Student: What is the starting design, and how does it sit on its target?

The target is a DUF4258 domain-containing protein from Psychrobacter: MLKPTYHFEKRIAQRGISRAMVKWTIDNGEIKGDKFITTRKIIRSIISKMNARITKLDRLKTKFKHFNVARLIDKARNRLLVQKKIALKILAKGGVVVVVDNAALITAYDVDSYKKY

The binder is a nanobody: QVQLQESGGGLVQAGDSLRLSCAASGRGFNLYYMGWFRQAPGKEREFVAASGSSTYYADSVKGRFTISRNNAKNTVYLQMNSLKPEDTAVYYCVAELVGLLGFVSAEEDYDYWGQGTQVTVSS

Computed backbone of the complex, before any changes:
Amino acid sequence: MLKPTYHFEKRIAQRGISRAMVKWTIDNGEIKGDKFITTRKIIRSIISKMNARITKLDRLKTKFKHFNVARLIDKARNRLLVQKKIALKILAKGGVVVVVDNAALITAYDVDSYKKY
Amino acid sequence: QVQLQESGGGLVQAGDSLRLSCAASGRGFNLYYMGWFRQAPGKEREFVAASGSSTYYADSVKGRFTISRNNAKNTVYLQMNSLKPEDTAVYYCVAELVGLLGFVSAEEDYDYWGQGTQVTVSS
Repeated sequence: MLKPTYHFEKRIAQRGISRAMVKWTIDNGEIKGDKFITTRKIIRSIISKMNARITKLDRLKTKFKHFNVARLIDKARNRLLVQKKIALKILAKGGVVVVVDNAALITAYDVDSYKKY
Repeated sequence: QVQLQESGGGLVQAGDSLRLSCAASGRGFNLYYMGWFRQAPGKEREFVAASGSSTYYADSVKGRFTISRNNAKNTVYLQMNSLKPEDTAVYYCVAELVGLLGFVSAEEDYDYWGQGTQVTVSS
């Protein structure tokens, strides 16, 4: 029933890594074995793609502003803005590594700590 | 970002069966609990079933509903047998990372929700 989630959350809190940063890293990071890795290079590349998508959504919103789809376009745009804010926080840390084993989150840490291994 | 899309809802008679599907977009699908909540007209959302490291069912559906998943297709299924009029509801697919989920039955623990699919069971 309960999972030992507070142990993982304690570890990431001690390192200044939020739940949002963990999810972002799993969604966007490079997969190396049982690790998901976001480096400065990866993060900057993804932010660039996010900016391009935001521009496209702004253009589509203008084209469809009188339709119910405009509301969906706003939701997608706001989601990207939230994700970009998370990406900028990860970038400020220099990147994040999330270590998994099957369905279990094992730990997470800054990329600089990873490079020492 | 995980996106969830339900399908398979509809109108059926009491005693019938129905199979709901939920397609998930994104990666790391095997790291998630996937599940179902439902909301009947005028009622609060209630937990139905979840599948991840273990499988859980609400008491009201045990023995009638079966949750299953196909990780290769990023899809979770809800097989609903012996349907009753009180099963009438909007069914929502939900997802959350196994390591971040405190209680499988707590709707506030799930960050990812589908748009819902209507199931109507006539008497």

Tutor: It has no reliable placement on the target. Structures and effects on binding here are all computed, with nothing measured. Numbering runs sequentially along each chain, not by an antibody scheme, and mutations are always in the binder.

Student: What does S53P + E96K do, in CDR2 and CDR3?

Tutor: Predicted affinity is lower. The mutant stiffens one loop and reverses a charge in the other, but without a trustworthy pose, contacts cannot explain the result.

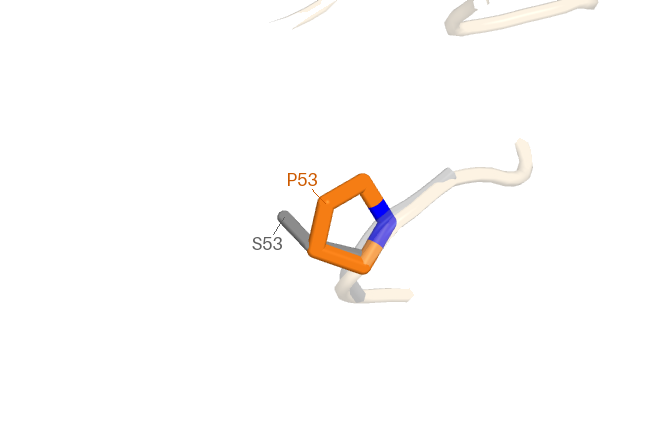
S53P, with the old binder overlaid on the new pose and no target residue near enough to draw; close-ups show old side chains gray, new ones orange and target residues blue. Only one of the repeated predictions is pictured each time, with dashes for its possible hydrogen bonds; a bond that most other predictions lack is treated as absent in the text.

Student: And L31V + Y56E?

Tutor: That is predicted to weaken binding. CDR1 gets a shorter side chain and CDR2 trades a ring for an acid, while placement stays uncertain.

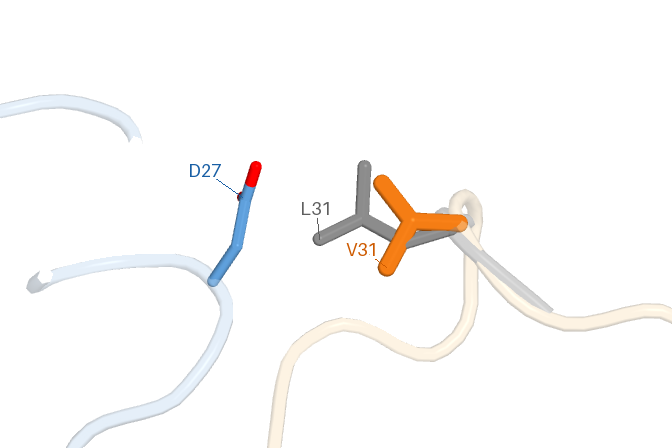
L31V near target D27, with the old binder overlaid on the new pose.

Student: What about L31T + F103Q?

Tutor: Making these CDR1 and CDR3 residues polar lowers predicted affinity, again with no dependable interface to inspect.

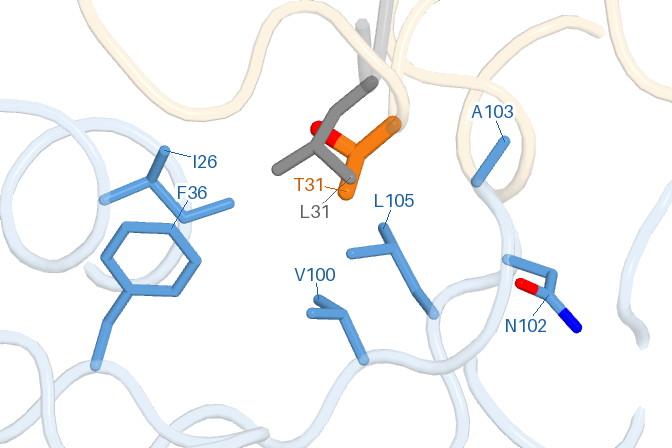
L31T beside target I26, F36, V100 and L105.

Student: L100S + D111G, both in CDR3?

Tutor: Binding is predicted to weaken. A hydrophobic side chain and a charge are removed, and the pose remains unresolved.

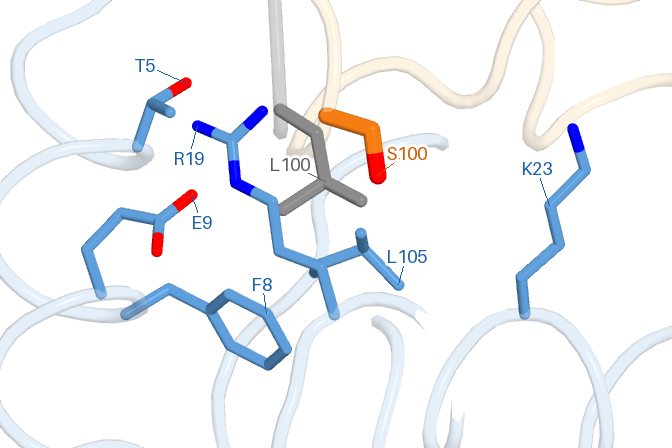
L100S among target F8, E9, R19 and K23.

Student: How does G52S + F103E fare?

Tutor: Its predicted affinity is lower. Adding a CDR2 hydroxyl and a CDR3 acid leaves the binder without a settled position.

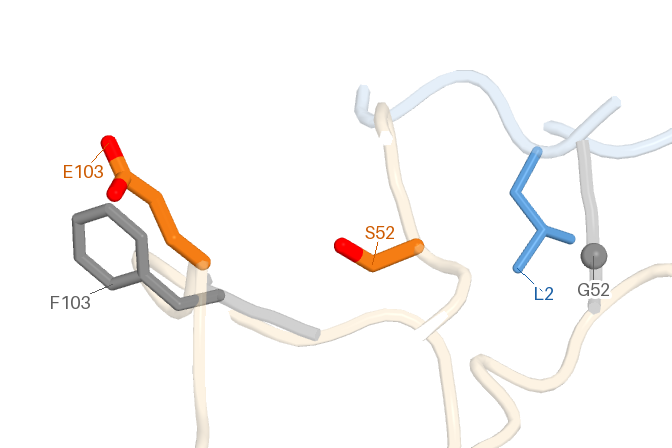
F103E and G52S, with target L2.

Student: And R27L + Y33W in CDR1?

Tutor: This more hydrophobic pair is predicted to weaken binding, with no credible contacts to say why. The starting sequence remains the best design so far.

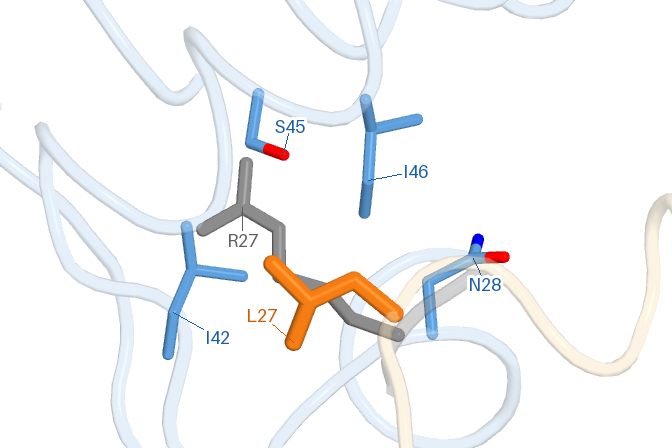
R27L near target N28, I42, S45 and I46, with the old binder overlaid on the new pose.

Student: What happens with L100F + F103D in CDR3?

Tutor: Predicted affinity is much higher, and a defined pose appears. Binder F100 lies against the target's helical residues F8, E9, I12, R19, V22 and K23, with a backbone hydrogen bond to R19. Binder D103 only grazes target L2. A broad ring plausibly suits these hydrophobic groups and the carbon stems of the charged residues, though neither mutation is tested alone. Both carry forward.

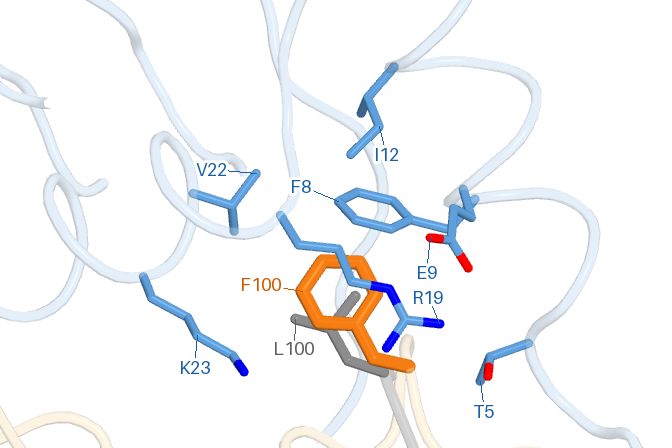
L100F among target F8, E9, I12, R19, V22 and K23.

Student: From there, F100L + D103A?

Tutor: Predicted affinity falls. Leucine keeps only target F8 and R19 from the ring's patch, and alanine makes no lasting contact. Binder L31 gains target I26, while binder Y56 loses target L2. Poorer coverage of the patch is a likely cause.

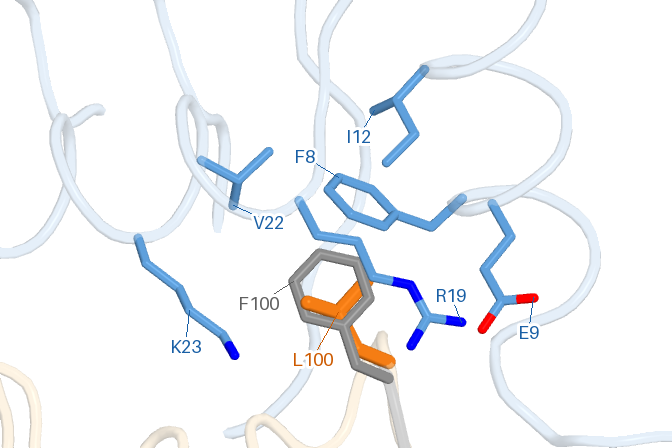
F100L with target F8, E9, I12 and R19.

Student: What about Y32F + F100I?

Tutor: It is predicted to weaken binding greatly, and the pose dissolves. Binder Y32, in CDR1, only brushes target D27 beforehand, so replacing the well-seated F100 ring is an obvious suspect, but the lost hydroxyl could matter too.

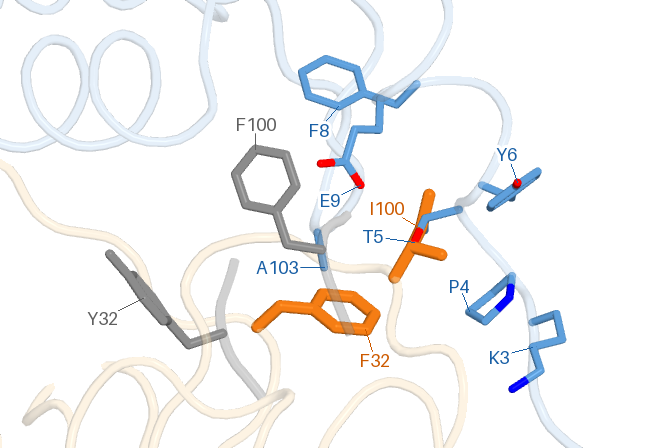
F100I and Y32F overlaid on the earlier pose, near target K3, Y6, F8 and E9.

Student: And L101G + E107P in CDR3?

Tutor: That pair is predicted to strengthen binding greatly. Binder L101 only skims target P4 and T5, whereas glycine makes a backbone hydrogen bond to target E9. Position 107 has no persistent contact either way.

Elsewhere, binder L31 gains target I26, Y33 meets target K3, and E96 forms a salt bridge with target R19. Contacts from binder Q1, L31 and Y56 to target R79, F36 and L2, respectively, disappear. Flexible glycine and rigid proline may together reseat the loop. This becomes the best design so far.

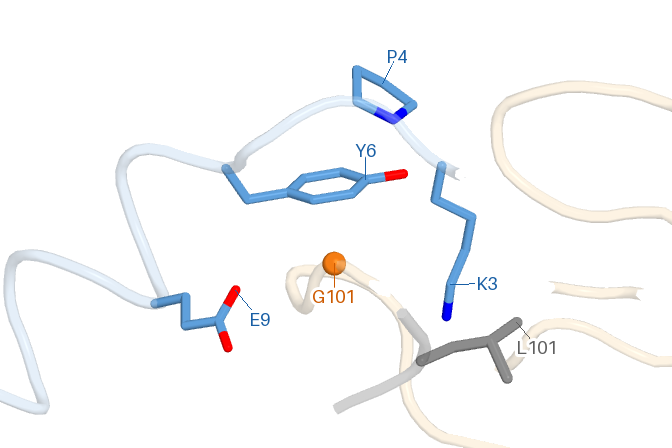
L101G near target K3, P4, Y6 and E9, with the old binder overlaid on the new pose.

Student: What does G102S + D111Y do in that loop?

Tutor: Predicted affinity drops sharply. Serine keeps glycine's backbone hydrogen bond with target K3, but tyrosine replaces a salt bridge to target K23 with simple packing. Nearby contacts shuffle, with binder L31 losing target I26 and binder V98 losing target L105. The missing charge pair may matter, although serine could also strain the loop.

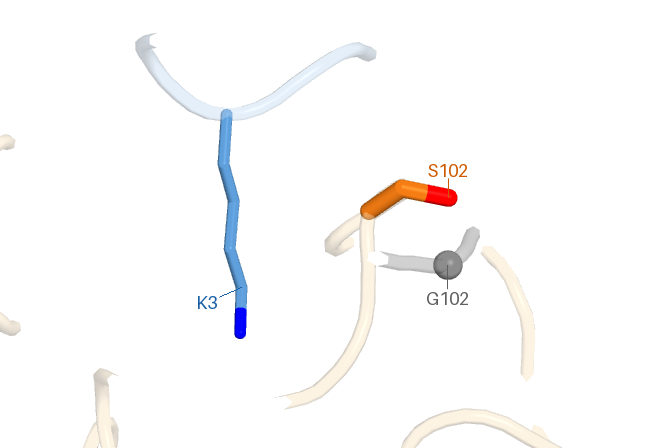
G102S beside target K3.

Student: And Y32D + Y57V?

Tutor: Binding is predicted to be far weaker, and placement becomes unreliable. These CDR1 and CDR2 tyrosines make only glancing contact with target K23 and M1, so contacts explain little. Both mutants that alter Y32 lose the pose, hinting that it supports the binder's loops.

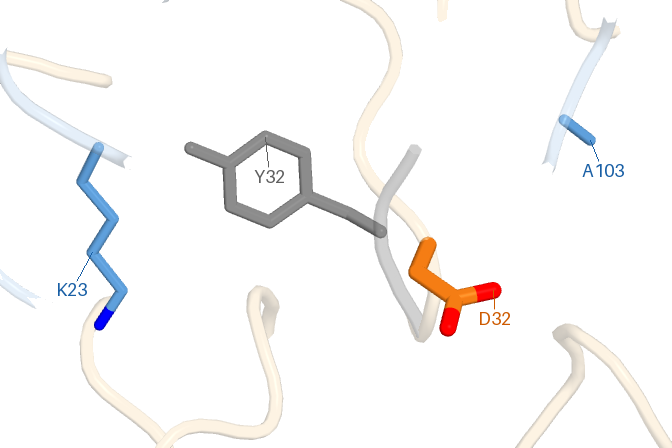
Y32D overlaid on the earlier pose, near target K23 and A103.

Student: How about N30R + Y112H?

Tutor: Predicted affinity is higher. In CDR1, arginine keeps asparagine's hydrogen bond to the backbone of target N102, and rests against N102 instead of target A103. In CDR3, histidine retains tyrosine's packing with target K23 and adds a hydrogen bond, which uncharged histidine can accept from lysine. Either could help, and both are kept.

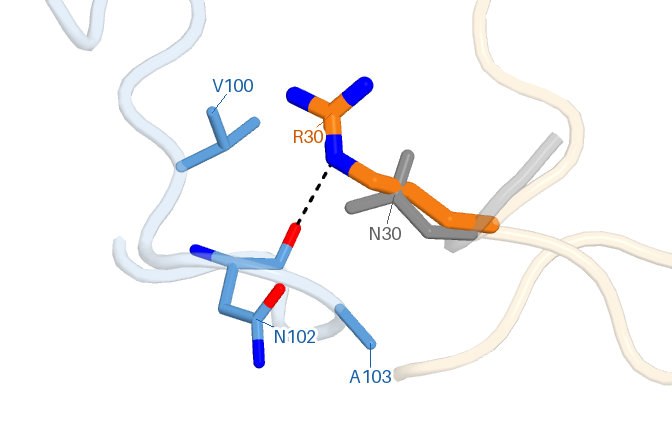
N30R beside target V100, N102 and A103.

Student: Then R30G + S53A?

Tutor: That is predicted to weaken binding. Glycine gives up both interactions with target N102 and merely brushes target A103, while alanine loses serine's faint contact with target Y6. Binder V98 and V104 also let go of target L105 and K3. Position 30 seems to benefit from a side chain that reaches the target loop.

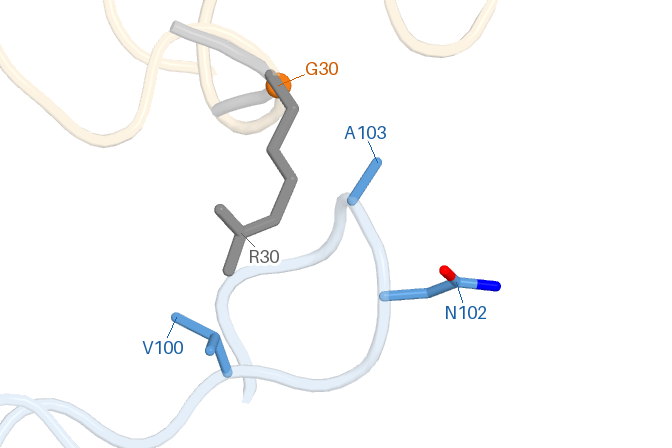
R30G with target V100, N102 and A103.

Student: What of L97M + D103R in CDR3?

Tutor: Predicted affinity is much lower. Methionine keeps leucine's contacts with target K23 and L105 but trades V22 for I26. Arginine loses aspartate's hydrogen bond to the target M1 backbone and most of its contact with L2. Binder F100 shifts from target E9 and I12 toward V22 and K23. Added positive charge may suit this basic target poorly, though methionine could also displace the loop.

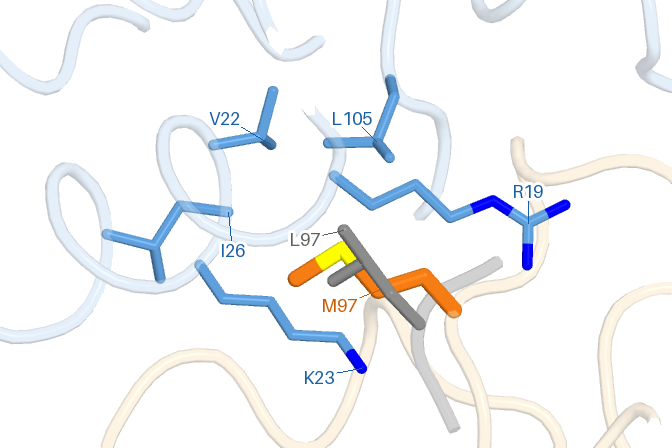
L97M among target R19, V22, K23, I26 and L105.

Student: And V98I + F100G?

Tutor: It is predicted to weaken binding substantially. Isoleucine keeps valine's contact with target L105, adding Y6 and a backbone hydrogen bond to R19. But glycine abandons target F8 and I12, only grazing T5, E9 and R19, and binder G101 loses its bond to E9. The new contacts apparently cannot make up for the ring.

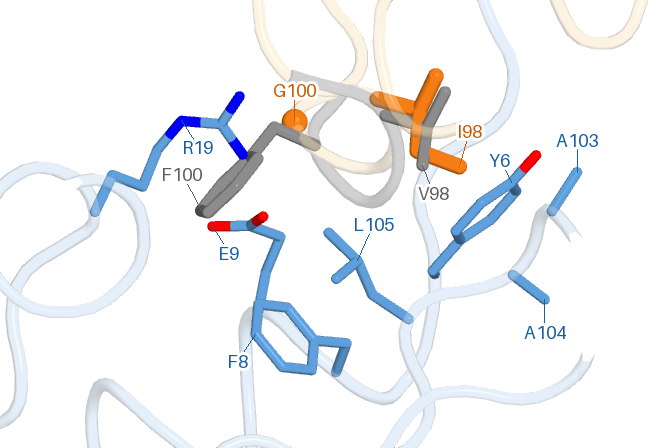
F100G and V98I with target Y6, F8, E9, R19 and L105.

Student: Which design comes out best overall?

Tutor: The one carrying N30R + L100F + L101G + F103D + E107P + Y112H, with a confidently modelled interface and much higher predicted affinity than the start.

Its sequence is: QVQLQESGGGLVQAGDSLRLSCAASGRGFRLYYMGWFRQAPGKEREFVAASGSSTYYADSVKGRFTISRNNAKNTVYLQMNSLKPEDTAVYYCVAELVGFGGDVSAPEDYDHWGQGTQVTVSS

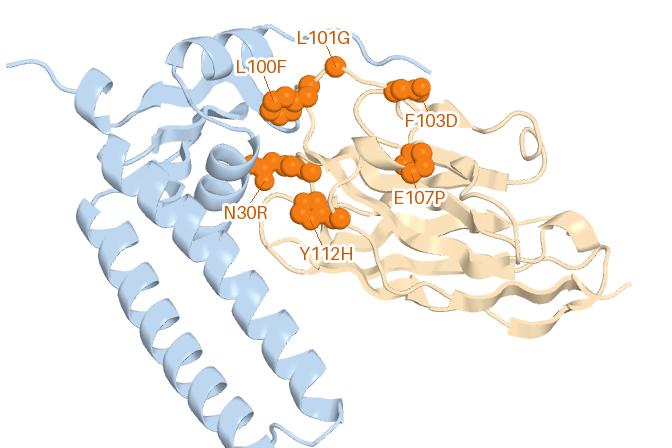
The final complex, with the target pale blue, the binder pale orange and side chains that differ from the start as orange spheres.

Student: So what does this target want from a binder?

Tutor: The predictions favor an aromatic ring at binder 100 against target F8, E9, I12 and R19, with hydrophobic L31, L97 and V98 around target L105. They favor acids at binder 96 and 111 facing target R19 and K23, with H112 also bonding to K23.

Binder G101, G102, D103 and V104 follow target E9 and the N-terminal residues through hydrogen bonds involving backbone, with P107 possibly shaping the loop. Binder R27 and R30 reach the target backbone around D27 and N102, respectively.

Mutations come in pairs, so individual blame is uncertain, but the predictions argue against shrinking F100, stripping the side chain at 30, removing the acid at 111, putting arginine at 103 or replacing Y32.